The target was KdgR, a transcriptional regulator from Wohlfahrtiimonas chitiniclastica. The sequence used, which may cover just one domain, was this: MHQTYSIFNDDVDAVLQNLCDVTGESAGIVVADYTETICIKMVESEQALRCSFLPGRVNQLTLGASGKTLLAFKEAAIGNAIIEHAYPKDCPEKETLITDLARIRAQGYGRTMGEIDPGVLGISAPIFRHQSAIAVVTLMAPYFRGSAHETQWIEAILEASAAITALIGHDQ

The site combined an exposed strand with neighbouring loops and the start of a helix. Against it sat a minibinder of 65 residues, which began as: MRLPLYLPNEKNGGGPAFVVDGEDELEETIEFLEDYYEEEAPGDEELLATIRFFRRSLRRIRRRR

Structure prediction before any mutation:
Amino acid sequence: MHQTYSIFNDDVDAVLQNLCDVTGESAGIVVADYTETICIKMVESEQALRCSFLPGRVNQLTLGASGKTLLAFKEAAIGNAIIEHAYPKDCPEKETLITDLARIRAQGYGRTMGEIDPGVLGISAPIFRHQSAIAVVTLMAPYFRGSAHETQWIEAILEASAAITALIGHDQ
Amino acid sequence: MRLPLYLPNEKNGGGPAFVVDGEDELEETIEFLEDYYEEEAPGDEELLATIRFFRRSLRRIRRRR
Repeated sequence: MHQTYSIFNDDVDAVLQNLCDVTGESAGIVVADYTETICIKMVESEQALRCSFLPGRVNQLTLGASGKTLLAFKEAAIGNAIIEHAYPKDCPEKETLITDLARIRAQGYGRTMGEIDPGVLGISAPIFRHQSAIAVVTLMAPYFRGSAHETQWIEAILEASAAITALIGHDQ
Repeated sequence: MRLPLYLPNEKNGGGPAFVVDGEDELEETIEFLEDYYEEEAPGDEELLATIRFFRRSLRRIRRRR
């Protein structure tokens, strides 16, 4: 299902590159494929130690900044079905996920620290089409570089997601 | 040019999220973070977990030789 991804063109690449340039950290576009995440575009930081959206890496929608932000902005019935599939019984992990998704919906972005990989800070913002998030733009960084810059990084990624949302809303 | 090292994450079953430009760079990073932990951030459990992950990764890389 890469047909919807053709709308992520060279203008979108420029937005990702700018996000990487202003933050110094790796940025990518991540989509949902069924219950999992796939990175379809990335710009990797040039720093000697960096994070990467490596090809072939698959994560569940219930984990991480990318997955949870995608899940938070899915149509409610679809999102609930994914939650119930992952957690058919009540448990603390299910309650935490539900709380996290509500926070992401309220603030407009997701943020995680060490949730999938130790020491990785993830910040994601939704890219919308027809009031539904079809993708997220995600920044991944070693958390020890990010703690002093998170406000600036959140602002940068929200600007990037808005720019990409506007770009994919035009015929190009 | 140094080849990138991809640091595996055994606990999550996924591929690595960290990339580093060579074994020497990884070792230098570990030493910097250990010093920082002792001097500036004692008790930071996330930092300690990161340092331990990098140390395990470095040991694995060296065993392939």

Every structure and binding effect here was predicted by a model, and none is an experimental finding.

In the starting complex, binder residues 17 to 21 ran alongside target residues Ala48 to Ser52, joined by backbone hydrogen bonds. A binder loop reached the target's Ile116 and Asp117, while the binder's second helix lay against the target's Leu49, Gly119 and Tyr143. Each variant was made from, and compared with, the best design so far, which I'll call the baseline.

The first variant had glutamine in place of Glu46, in the binder's second helix. The glutamate lay against the target's Met113, Gly119 and Tyr143 and hydrogen-bonded to the Gly119 backbone. Under this mutation, predicted affinity held steady, and the baseline stayed. Glutamine kept Met113 and Tyr143 and bonded to the Met113 backbone instead, suggesting that the charge was dispensable.

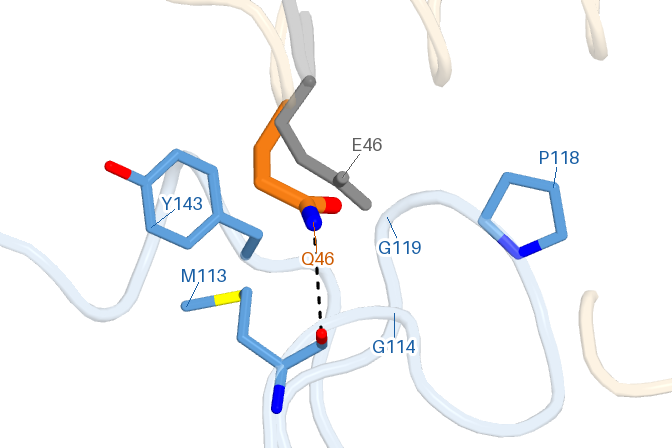
Glutamine in place of Glu46, with the old side chain gray, the new one orange, and target residues including Met113, Gly119 and Tyr143 blue. Here and below, any dashes link polar atoms that lie close in one sampled model; the text counts only contacts that most of the models share.

Next came aspartate in place of Asn12, a binder loop residue that touched the target's Ile116 and hydrogen-bonded to its backbone. The affinity prediction showed no real departure from the baseline, so asparagine remained. Aspartate found no lasting partner, which implied that the original contacts contributed little.

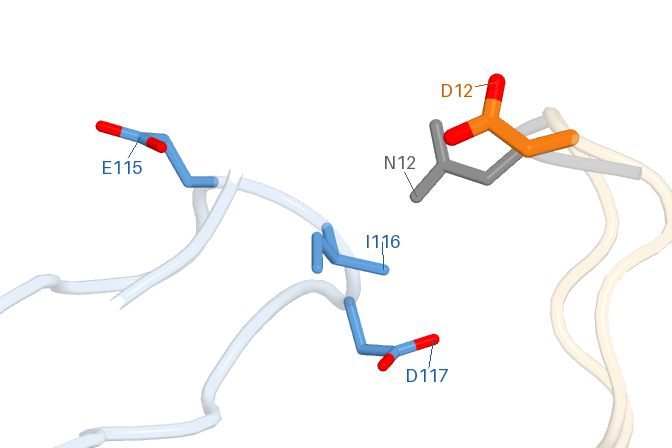
Aspartate in place of Asn12, near target Ile116 and Asp117.

On the binder's pairing strand, leucine was tried in place of Phe18, whose ring nestled among the target's Cys51, Gly119, Val120 and Pro142. When introduced, this mutation impaired modelled binding, and it was dropped. Leucine reached only Val120, and binder residues 44, 46 and 50 lost hydrogen bonds to the target. The smaller side chain probably underfilled the pocket.

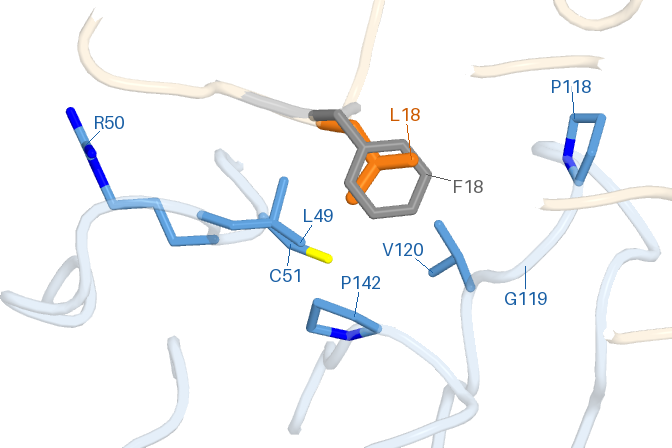
Leucine in place of Phe18, among target Cys51, Gly119, Val120 and Pro142.

Then came glycine in place of Leu47, a second-helix residue that met the target's Tyr143 through packing and a backbone hydrogen bond. The binder was predicted to be neither tighter nor looser, and leucine stayed. Glycine only grazed Tyr143, but the binder's Asp44 now rested against that ring, perhaps offsetting the loss.

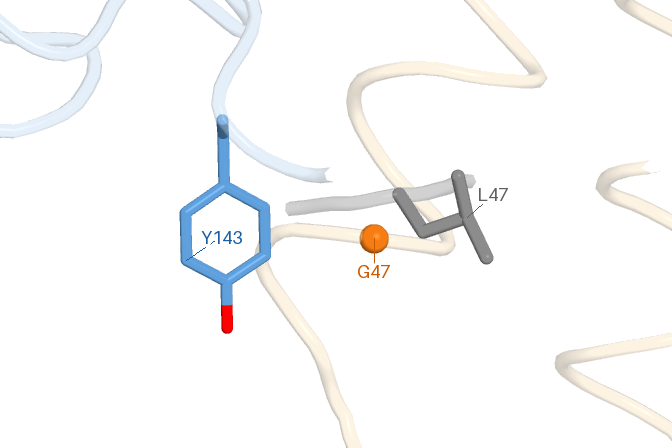
Glycine in place of Leu47, beside target Tyr143.

In the binder's first helix, aspartate went in place of Glu25, which leaned on the target's Ala48. This variant was expected to bind less avidly than the baseline and was set aside. Aspartate hardly reached Ala48. It carried the same charge on a chain one carbon shorter, so length was the likely issue.

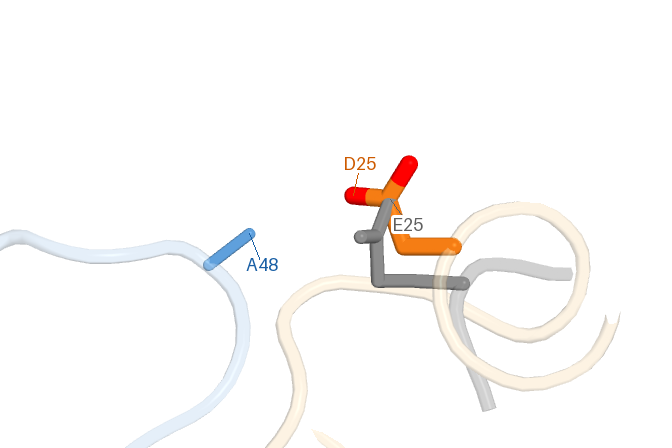
Aspartate in place of Glu25, beside target Ala48.

Back in the loop, arginine was tried in place of Asn12, the partner of the target's Ile116. Under this mutation, computed affinity stayed about level, leaving the baseline unchanged. Arginine made no persistent contact, and the binder's Asn9 lost its bond to the Ile116 backbone. With either charge tolerated, position 12 seemed peripheral.

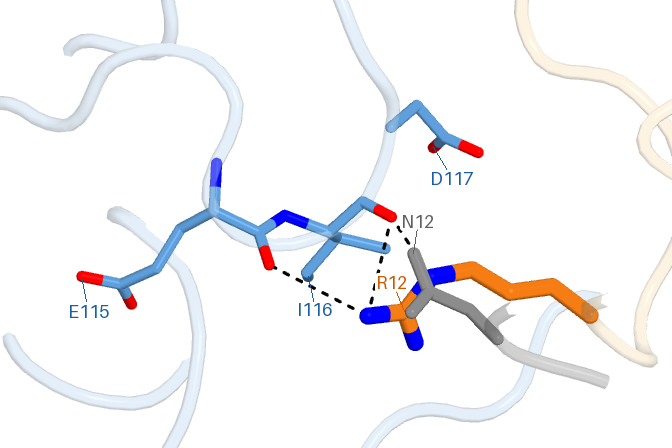
Arginine in place of Asn12, near target Ile116 and Asp117.

Another variant put methionine in place of Phe54, which extended from the binder's second helix onto the target's Leu49. Here the predicted affinity declined, and phenylalanine was retained. Methionine still touched Leu49, so the contacts alone did not explain the result. A flexible chain may have packed less snugly than a broad, rigid ring.

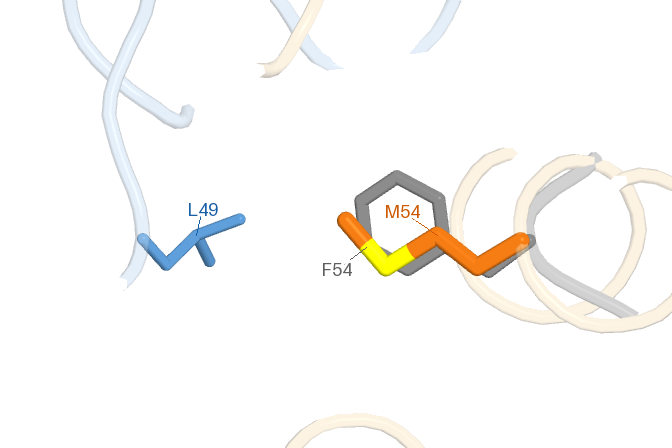
Methionine in place of Phe54, beside target Leu49.

Aspartate in place of Glu46 shortened the side chain that met the target's Met113, Gly119 and Tyr143. Introduced into this binder, it had no appreciable effect on predicted binding and was not adopted. Packing against Met113 and Tyr143 survived, while binder residues 46 and 50 both lost their hydrogen bonds to Gly119. Those bonds were apparently expendable.

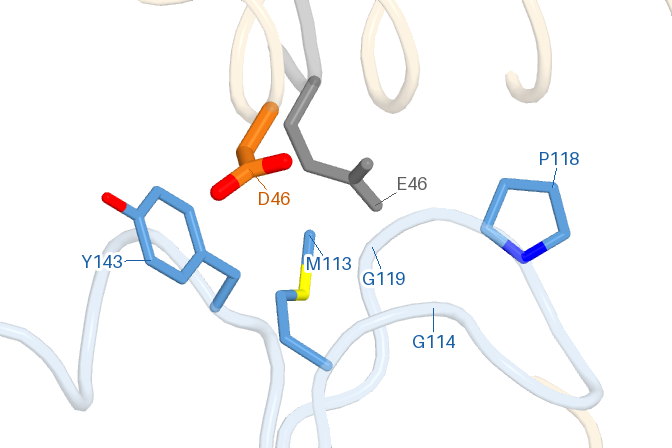
Aspartate in place of Glu46, near target Met113, Gly119 and Tyr143.

Isoleucine in place of Glu46 offered the same target patch a purely hydrophobic side chain. This left the modelled binder about as tight as the baseline, which again stood. Isoleucine also lay against Met113 and Tyr143. Every residue tried here managed that, which may be why charge and polarity mattered so little.

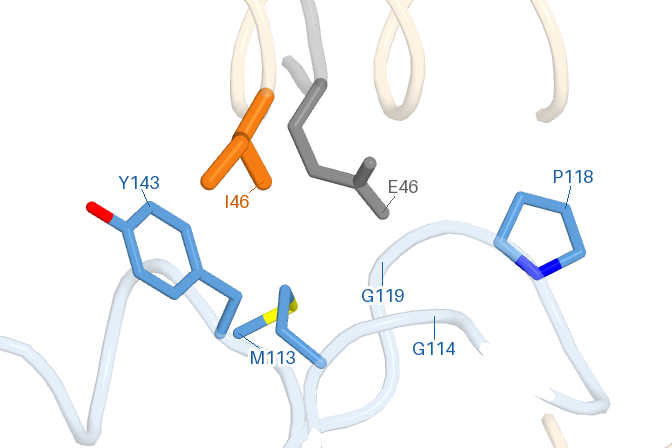
Isoleucine in place of Glu46, near target Met113, Gly119 and Tyr143.

Just before the binder's pairing strand, arginine went in place of Ala17, which shared a backbone hydrogen bond with the target's Ser52 and touched its Asp117. The variant was expected to bind about as well as the baseline and was not kept. Arginine preserved those contacts, added others with the target's Cys51, Ser52 and Met140, and formed a salt bridge with Asp117. It also approached the target's Arg57, however, and repulsion may have cancelled the gains.

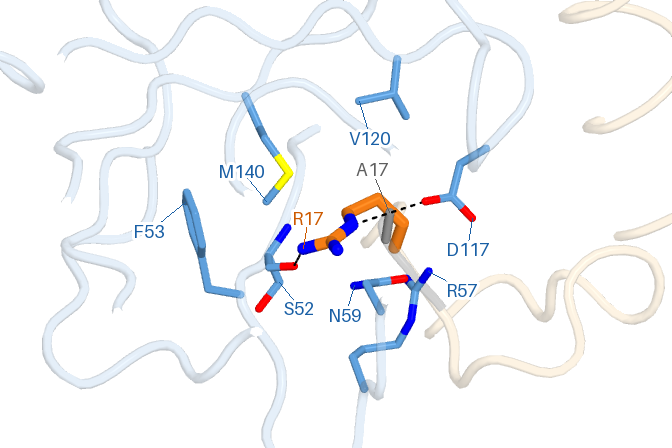
Arginine in place of Ala17, among target Ser52, Arg57, Asp117 and Met140.

Next was valine in place of Phe54, the binder ring resting on the target's Leu49. Under this mutation, predicted affinity fell sharply, and the variant was discarded. The model could not place the binder reliably, so there were no new contacts to interpret. Valine is short and poorly suited to helices, and it plausibly disturbed the packing more than methionine had.

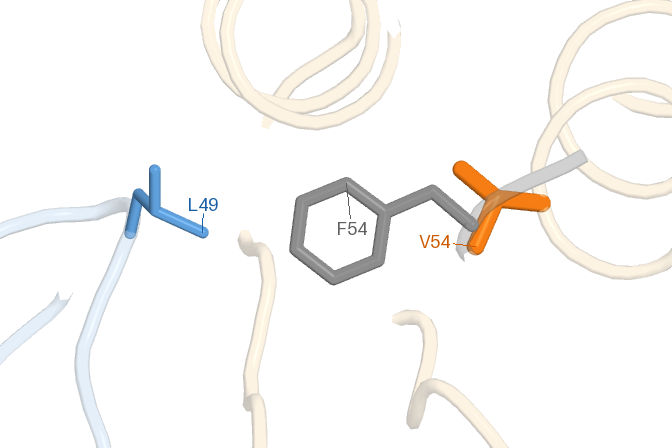
Valine in place of Phe54, shown with target Leu49.

Tyrosine in place of Phe18 added a hydroxyl to the ring seated among the target's Cys51, Gly119, Val120 and Pro142. The affinity prediction was an improvement, and this variant became the baseline. Tyrosine packed against the target's Leu49, Cys51, Val120 and Pro142 and hydrogen-bonded to the backbone of Pro118 and Gly119. It seemed to supply the aromatic bulk that leucine lacked while also engaging the pocket's polar edge.

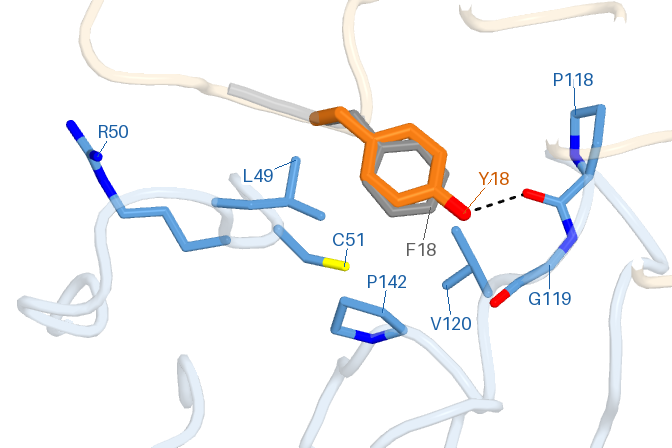
Tyrosine in place of Phe18, among target Cys51, Pro118, Gly119, Val120 and Pro142.

With Tyr18 carried forward, histidine was tried in place of Thr50, a second-helix residue that touched the target's Gly119 and bonded to its backbone. Once introduced, it severely impaired computed binding and was rejected. Histidine still touched Gly119 but lacked the bond, while the binder's Glu46 and Phe53 lost their packing on the target's Gly119 and Pro118, respectively. Earlier variants had shed the threonine's bond at no evident cost, so crowding by the larger ring was the likelier cause.

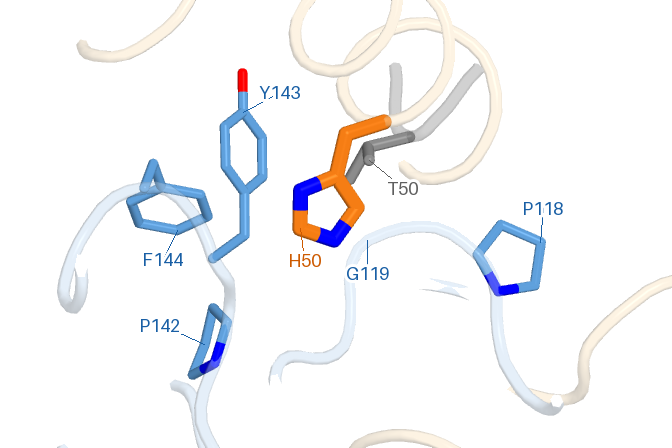
Histidine in place of Thr50, near target Pro118, Gly119, Pro142 and Tyr143.

In the binder loop, isoleucine went in place of Gly15, which in this baseline only brushed the target's Arg57. The mutation was predicted to make a tighter binder, and it joined Tyr18 in the baseline. Isoleucine settled against Arg57, and the binder's Asn12 gained a hydrogen bond to the target's Asn59. Although charged at its tip, arginine has a hydrocarbon stem, which probably offered isoleucine a useful surface.

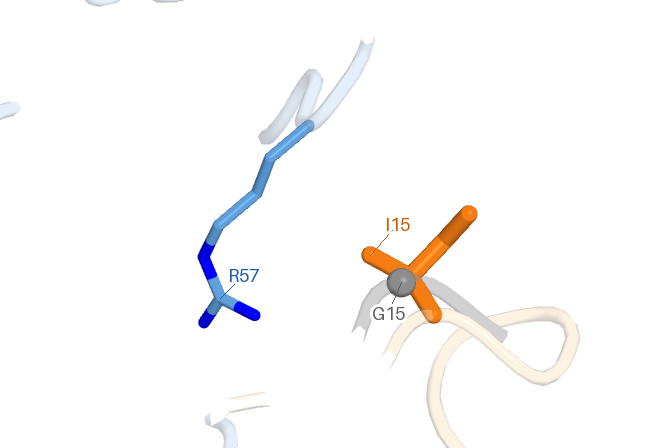
Isoleucine in place of Gly15, beside target Arg57.

Next door came tryptophan in place of Pro16, which lay on the target's Leu54 and hydrogen-bonded through its backbone to the target's Arg57. This variant was expected to bind far less avidly, so proline stayed. Tryptophan kept Leu54 but lost the Arg57 bond, and the binder's Tyr6, Asn9 and Asn12 all gave up contacts. The binder's Arg2 gained interactions with the target's Glu44 and Ser52, though near the like-charged Arg50. Such widespread shifts suggested that proline had been holding the loop in shape.

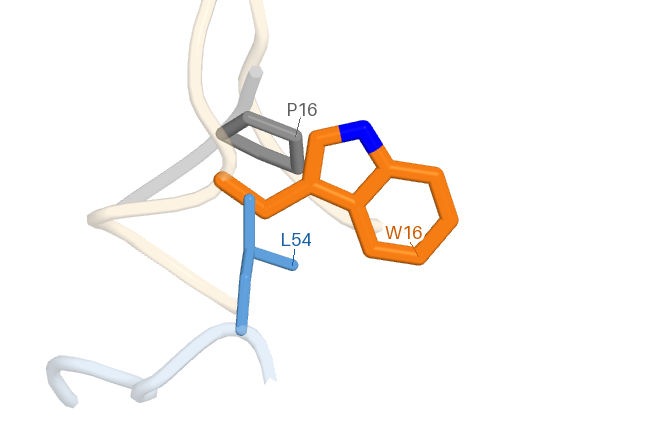
Tryptophan in place of Pro16, beside target Leu54.

Glutamate in place of Asn9 altered a binder loop residue that hydrogen-bonded to the target's Asp117 and Ile116 backbone. Under this mutation, predicted affinity went down, and the baseline was kept. Glutamate had no stable target partner. The binder's Tyr6 and Asn12 lost contacts, while Arg2 and Ile15 picked some up. Unable to donate a hydrogen bond when charged, glutamate was probably also repelled by Asp117.

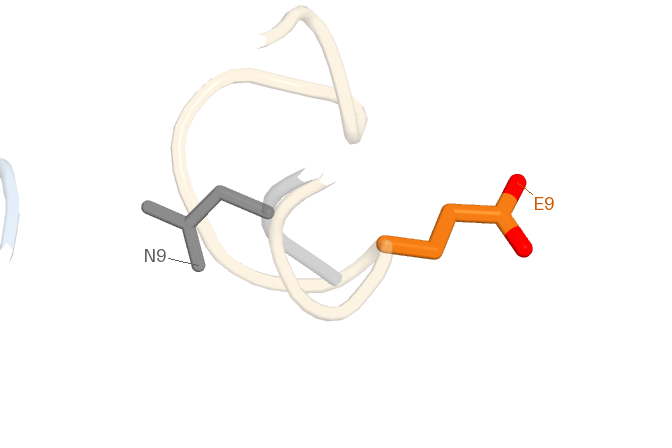
Glutamate in place of Asn9, with the old binder laid onto the new pose and no target residue near enough to draw.

The best design overall therefore carried tyrosine in place of Phe18 and isoleucine in place of Gly15. It was predicted to bind far better than the starting design, with a confidently modelled interface, and its sequence was: MRLPLYLPNEKNGGIPAYVVDGEDELEETIEFLEDYYEEEAPGDEELLATIRFFRRSLRRIRRRR

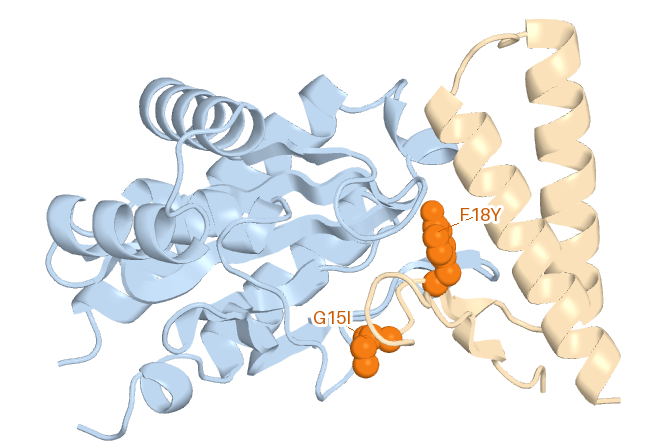
The whole final complex, with the target pale blue, the binder pale orange, and the binder's Ile15 and Tyr18 side chains as orange spheres.

So what did this target want from a binder? The predictions favored a strand paired with the target's Ala48 to Ser52, anchored by an aromatic ring at binder position 18, best of those tried a tyrosine that could reach the backbone of the target's Pro118 and Gly119. They favored phenylalanine at 54 against the target's Leu49, a compact threonine at 50 beside its Gly119, and the reach of glutamate at 25 toward its Ala48. In the binder loop, they preferred hydrophobic isoleucine at 15 against the target's Arg57, proline at 16, and a neutral hydrogen-bond donor, asparagine, at 9.

Binder positions 12, 17, 46 and 47 tolerated the replacements tried, without predicted gain. What the predictions advised against was giving up the rings at 18 and 54, shortening 25, putting bulky rings at 16 or 50, and bringing a negative charge at 9 toward the target's Asp117.